Researcher: The target is a bacterial RelE/StbE replicon stabilization toxin: MSKDNTHKITWTNKAQKDLRKIPINNVKQILIKIDELEHPRNKWSKKIEKLAKHQYDYRMRVGNYRVMFDLNKTAKIVHIEKIGKRDGNTY

The starting nanobody is: QVQLVESGGGLVQAGGSLRLSCAASERTSIKIQSGWFRQAPGKEREFVAAIRWASGRTDYADSVKGRFTISRDNNKNTISLQMNSLKPEDTAVYYCAANPVFVDMSDPELYAHWGQGTQVTVSS

Predicted starting complex, target first:
Amino acid sequence: MSKDNTHKITWTNKAQKDLRKIPINNVKQILIKIDELEHPRNKWSKKIEKLAKHQYDYRMRVGNYRVMFDLNKTAKIVHIEKIGKRDGNTY
Amino acid sequence: QVQLVESGGGLVQAGGSLRLSCAASERTSIKIQSGWFRQAPGKEREFVAAIRWASGRTDYADSVKGRFTISRDNNKNTISLQMNSLKPEDTAVYYCAANPVFVDMSDPELYAHWGQGTQVTVSS
Repeated sequence: MSKDNTHKITWTNKAQKDLRKIPINNVKQILIKIDELEHPRNKWSKKIEKLAKHQYDYRMRVGNYRVMFDLNKTAKIVHIEKIGKRDGNTY
Repeated sequence: QVQLVESGGGLVQAGGSLRLSCAASERTSIKIQSGWFRQAPGKEREFVAAIRWASGRTDYADSVKGRFTISRDNNKNTISLQMNSLKPEDTAVYYCAANPVFVDMSDPELYAHWGQGTQVTVSS
């Protein structure tokens, strides 16, 4: 049991609504990356950025989407706050 | 509205096998996180197995590890539960469940959608 650092995923109502608006192929990629957050690593991926002076702790990039989440290491919770699309191209 | 329909239950002798199936009538919540729970008379509903479809990651109750296998079929919007080496204590109503986001795989209170159940009876 002490070897199991599995974190639980929780979701805001906002994040659940966001996910339902996303095309299924992108949802699959987002969920693979969210599933990986349950097993903390020594180092975050380059796709994960800690946010300073922001209401959310982290932003994870998945293609053109951004997953905003909070991490509580003591409670072992990853709390998914919202999922947004970023305009990656200026055309 | 997601509707889940279980099939494949029945009566089987101890040591035998059954394969349960669960089909979703529409839409993709079965394809996010889904699983199997069971309830014997006079007992609380308990976790059996679950799968997260995107990664294929699974979890099992200790009492069924090595005997039961959950699987998914993306083409048919179904999950299955292969139950081998069945014991009388596996006798229960088996329920398919699904949720439109990841939750604790083993907590039945967190799943939003449920089937009506299929009876599995394992005789001595």

How does it sit on the toxin?

Modeller: It has no reliably predicted placement. All structures and binding effects here are computed rather than measured. Residues are numbered sequentially along each chain, with no antibody numbering scheme.

Researcher: What does S55H/R57K/F102L do to the nanobody?

Modeller: It scores below the starting design. Two substitutions lie in CDR2 and the third in CDR3, but the variant has no dependable pose either, so none can be tied to a contact.

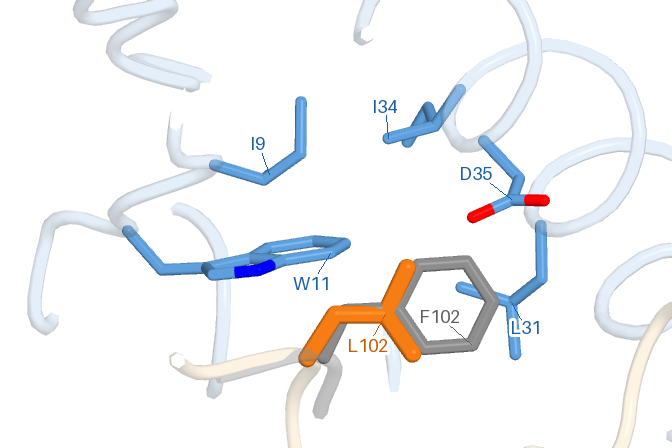
F102L near target Trp11, Leu31, Ile34 and Asp35, with the old side chain gray, the new one orange and target residues blue. Throughout, dashed lines are the polar contacts of just the one model drawn; the text follows the consensus of the predictions, so the two can differ.

Researcher: And S55H alone?

Modeller: It underperforms in silico. Histidine puts a ring in place of a small hydroxyl in CDR2, but the placement remains too uncertain to say why that hurts.

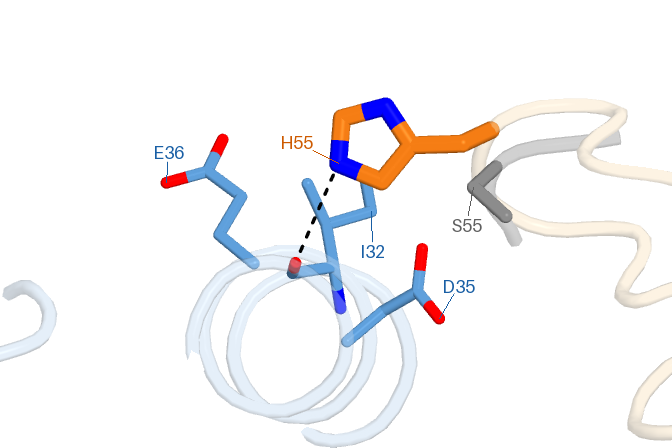
S55H near target Ile32, Asp35 and Glu36.

Researcher: What about R52L, also in CDR2?

Modeller: Predicted binding is weaker. Leucine removes a positive charge, though without a settled pose I cannot name a lost partner.

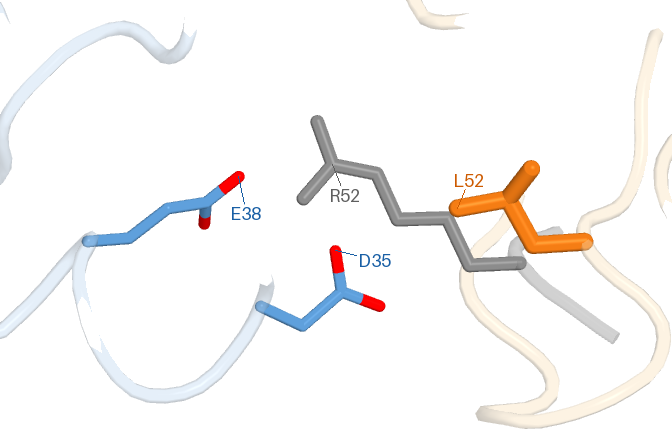
R52L near target Asp35 and Glu38.

Researcher: How does F102V fare in CDR3?

Modeller: It comes out behind in the prediction. Valine offers less hydrophobic surface than phenylalanine, but the pose is still unresolved. The starting design remains the parent sequence.

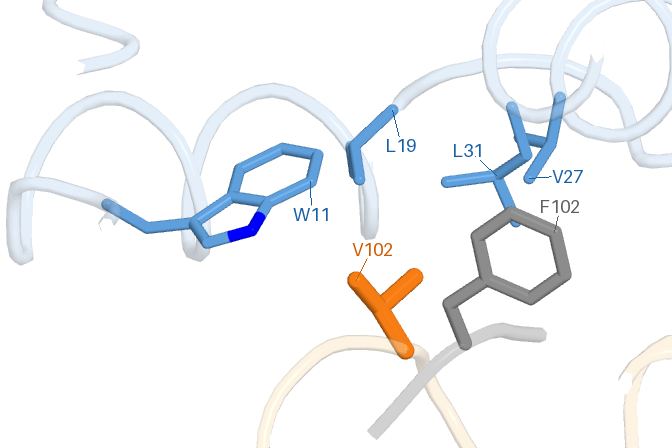
F102V near target Trp11, Leu19, Val27 and Leu31, with the old binder laid onto the new pose.

Researcher: What happens with S29F in CDR1?

Modeller: Predicted affinity increases greatly, and this becomes the parent sequence. The nanobody now has a defined placement, yet Phe29 makes no consistent contact with the toxin. It may help shape its own loop, but the contacts don't explain the gain.

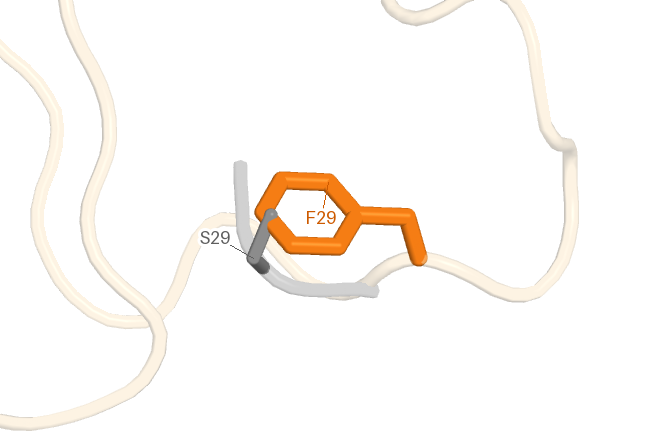
S29F, with the old binder laid onto the new pose and no target residue close enough to draw.

Researcher: With Phe29 in place, what does V101Y do?

Modeller: It scores far below the parent sequence. Val101 in CDR3 rests against the target's Trp11 and Gln16, and with tyrosine the placement becomes uncertain. The site probably lacks room for a large ring.

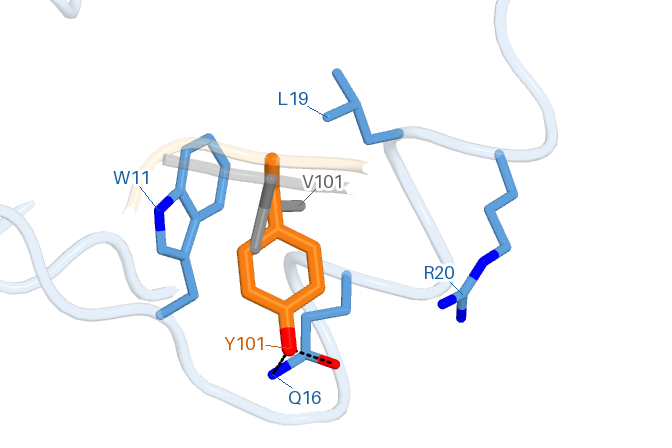
V101Y near target Trp11, Gln16, Leu19 and Arg20.

Researcher: And F102S, next door?

Modeller: Predicted binding is much weaker. Phe102 hydrogen-bonds through its backbone to the target's Trp11 and lies against helix residues Leu31, Ile34 and Asp35. With serine, the defined pose disappears. Serine could still offer that backbone bond, so the loss of hydrophobic bulk is the likelier cause.

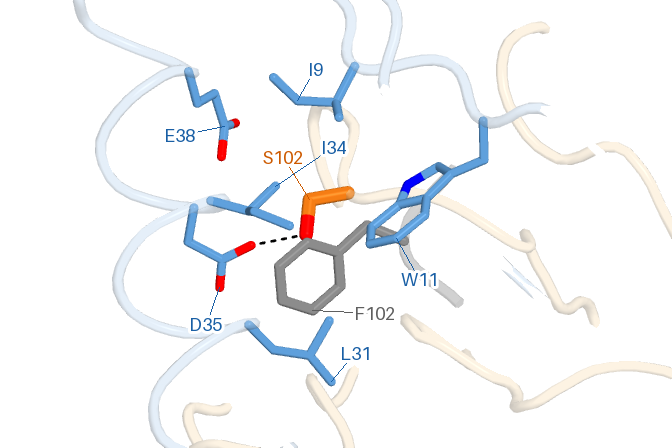
F102S near target Trp11, Leu31, Ile34 and Asp35.

Researcher: How does N99I/F102I/V103T, all in CDR3, compare?

Modeller: It outperforms the parent sequence in silico, and all three substitutions carry forward. Position 99 has no regular toxin contact before or after. Ile102 gives up the target's Leu31 but keeps Ile34, Asp35 and the backbone bond to Trp11. Thr103 hydrogen-bonds to the backbone of the target's Ile9, in a strand, where valine made no lasting contact. That bond plausibly helps, but this variant cannot apportion the credit.

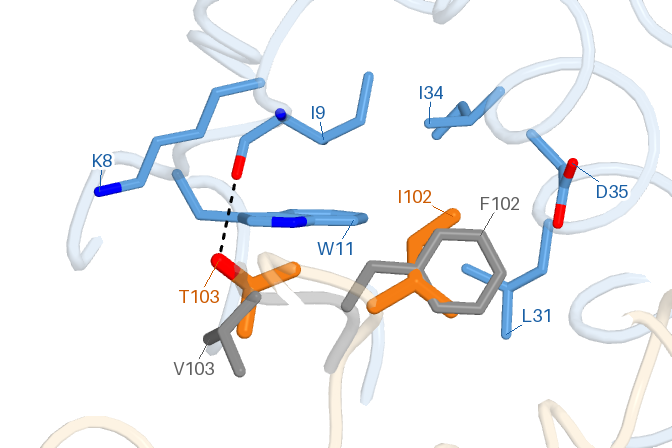
F102I and V103T near target Ile9, Trp11, Ile34 and Asp35.

Researcher: What about I32R/R57N/T103H, spanning all three CDRs?

Modeller: Predicted affinity decreases sharply. In the parent sequence, binder Ile32 touches the target's Leu31, Arg57 forms salt bridges with Asp35 and Glu38, and Thr103 bonds to Ile9. The variant alters all of these and cannot be placed reliably, so no single substitution takes the blame.

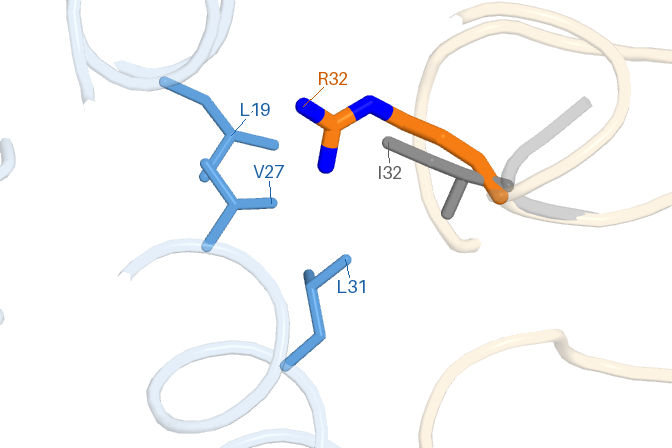
I32R near target Leu19, Val27 and Leu31, with the variant laid onto the earlier design's pose.

Researcher: Does I102L make a difference?

Modeller: It comes out behind in the prediction. Leucine retains isoleucine's contacts and adds the target's Leu31, but neighbouring Thr103 loses its bond to Ile9. The different branching may shift CDR3 against the target's strand.

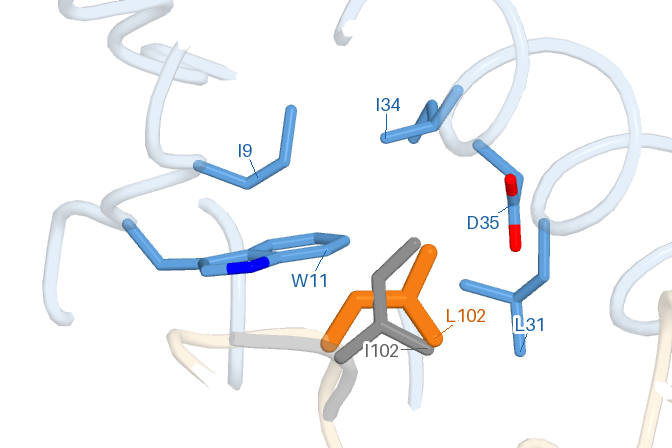
I102L near target Ile9, Trp11, Leu31, Ile34 and Asp35.

Researcher: And K31L in the nanobody's CDR1?

Modeller: Predicted binding is stronger, making this the parent sequence. Neither lysine nor leucine consistently touches the toxin, so the contacts give no reason. Removing a positive charge near a lysine-rich target might help, as might a change in loop shape.

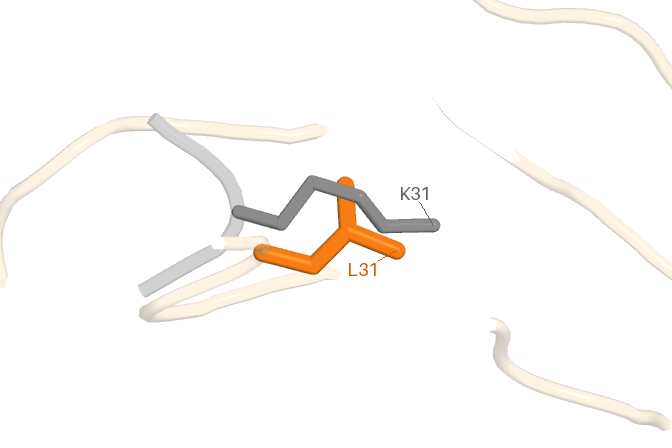
K31L, with no target residue close enough to draw.

Researcher: What if I102F restores the original phenylalanine?

Modeller: It underperforms by a wide margin in silico. The ring keeps the contacts with the target's Ile34, Asp35 and Trp11 and also reaches Ile9 and Leu31, so lost contacts don't explain it. This does isolate position 102: in the current background, the prediction prefers isoleucine, perhaps for its fit.

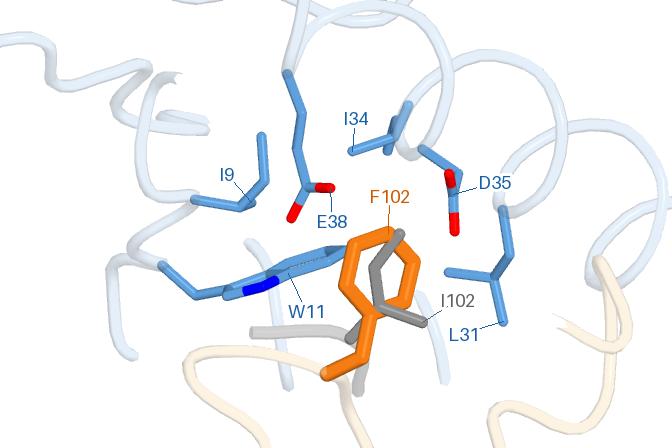
I102F near target Ile9, Trp11, Leu31, Ile34 and Asp35.

Researcher: How about I102E?

Modeller: It scores far below the parent sequence. Glutamate keeps the backbone bond to Trp11 and touches the target's Leu31, but leaves Ile34 and brings a negative charge close to Asp35. Binder Ser55 also stops resting against Asp35. Arg57 gains a salt bridge to Glu38, apparently too little to offset the likely repulsion.

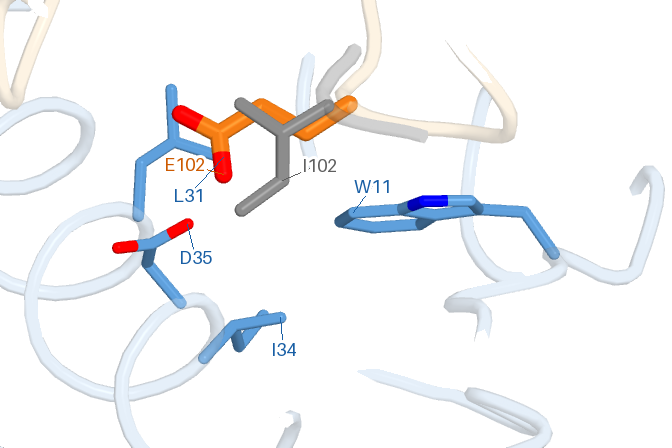
I102E near target Trp11, Leu31, Ile34 and Asp35.

Researcher: What does A54D do in CDR2?

Modeller: Predicted affinity decreases steeply. Ala54 nestles against the target's Lys28 and Leu31. Aspartate instead meets Leu31 and Ile32 on that helix and sits near Asp35, while binder Ser55 again loses its close fit against Asp35. A carboxylate among hydrophobic residues and beside a like charge is probably costly on both counts.

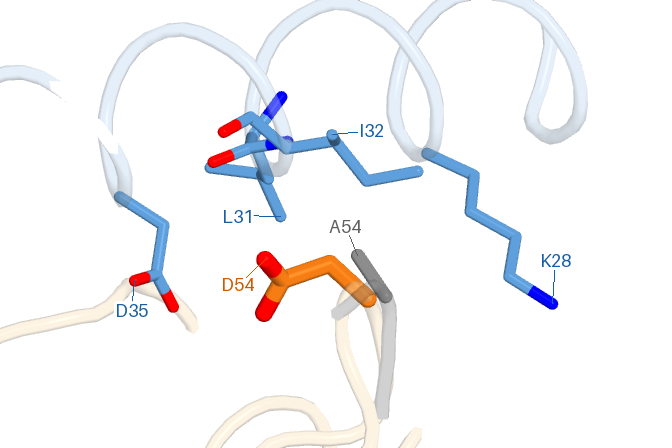
A54D near target Lys28, Leu31, Ile32 and Asp35.

Researcher: And R57H?

Modeller: It scores about level with the parent sequence, which keeps arginine. Both side chains lie against the target's Asp35, and histidine replaces the salt bridge with a hydrogen bond. A polar partner seems sufficient here, even without a full positive charge.

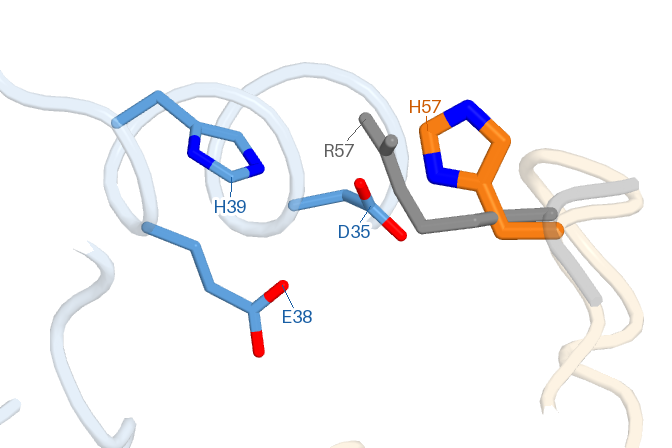
R57H near target Asp35, Glu38 and His39.

Researcher: What about I32E in the nanobody's CDR1?

Modeller: It comes out far behind in the prediction. Glutamate still touches the target's Leu31, as isoleucine does, but carries its charge close to Asp35. Binder Ile30 gains contact with the target's Val27, while Ser55 loses its snug contact with Asp35 and Thr103 its bond to Ile9. Repulsion may be displacing the wider interface.

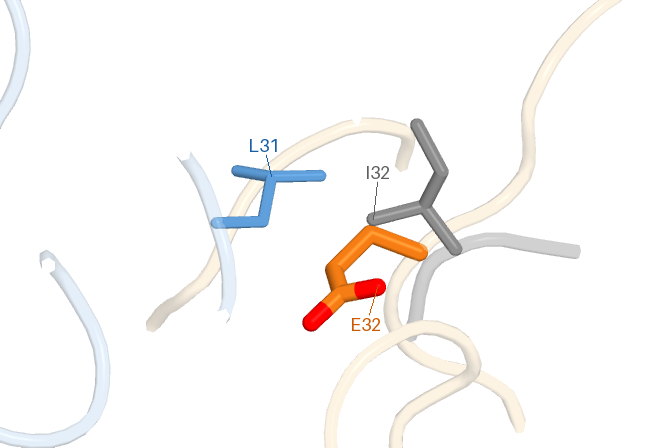
I32E near target Leu31.

Researcher: How does P100M fare in CDR3?

Modeller: Predicted binding is essentially unchanged, and proline stays. Either residue only grazes the target's Leu19, so the longer side chain seems to find little to use.

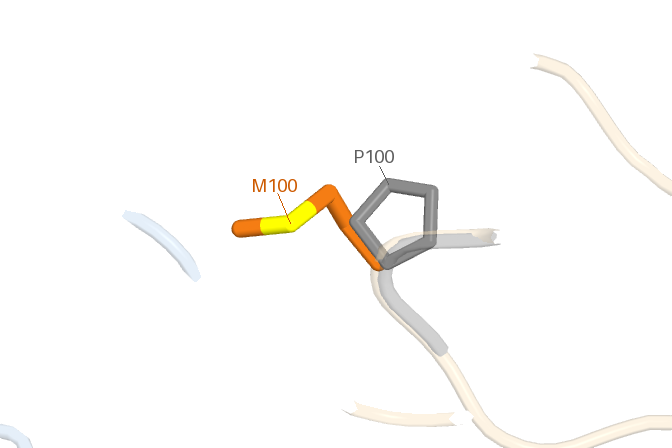
P100M, with no target residue close enough to draw.

Researcher: And S55T/I102Y/T103V?

Modeller: That variant scores far below the parent sequence. Thr55 touches the target's Ile32 and Asp35 but lacks serine's hydrogen bond to Asp35. Tyr102 keeps Asp35 and the backbone bond to Trp11, trading Ile34 for Leu31. Val103 has no hydroxyl and merely brushes Ile9. The lost hydrogen bonds and the bulky ring could each contribute.

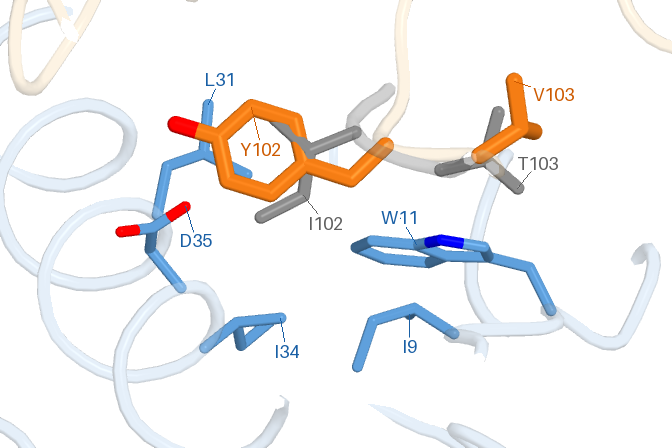
I102Y and T103V near target Ile9, Trp11, Leu31, Ile34 and Asp35.

Researcher: What does A54G do?

Modeller: Predicted affinity decreases. Alanine's methyl group fits against the target's Lys28 and Leu31, whereas glycine only skims Lys28 and Ile32. It likely leaves a gap and may also loosen CDR2.

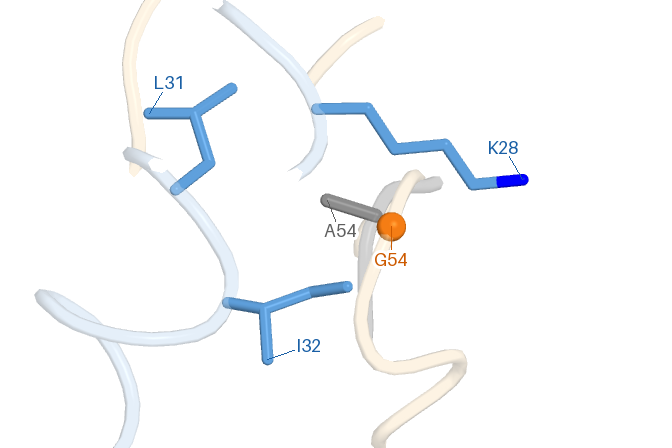
A54G near target Lys28, Leu31 and Ile32.

Researcher: Which design is best overall?

Modeller: The one carrying S29F/K31L/N99I/F102I/V103T, which far outperforms the start in silico and has a confidently predicted interface. Its sequence is: QVQLVESGGGLVQAGGSLRLSCAASERTFILIQSGWFRQAPGKEREFVAAIRWASGRTDYADSVKGRFTISRDNNKNTISLQMNSLKPEDTAVYYCAAIPVITDMSDPELYAHWGQGTQVTVSS

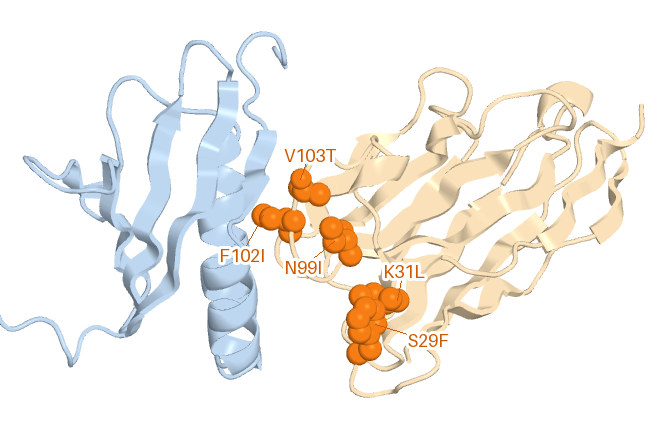
The whole final complex, with the target pale blue, the binder pale orange and side chains that differ from the start as orange spheres.

Researcher: So what does this target want from a binder?

Modeller: The predictions favor hydrophobic cover for its helix, with polar partners for the acidic residues there. Binder Ile30, Ile32, Trp53 and Ala54 together cover the target's Ile24, Lys28 and Leu31, and alanine suits position 54 better than glycine or aspartate. Binder Arg52 forms salt bridges with Asp35 and Glu38, while Ser55 and Arg57 also engage Asp35, with histidine tolerated at 57. Binder Asp59 pairs with Lys3 in a target loop.

In CDR3, they favor compact Val101 against the target's Trp11 and Gln16, Ile102 against Ile34 and Asp35 with its backbone bonded to Trp11, and Thr103 bonded to the backbone of Ile9. They also favor the binder's Phe29 and Leu31, although neither holds a contact with the toxin.

In the predicted complex, the things to avoid are acidic side chains at binder positions 32, 54 and 102, all near the target's Asp35, and bulky rings at 101 or 102. Touching more target residues does not by itself strengthen predicted binding.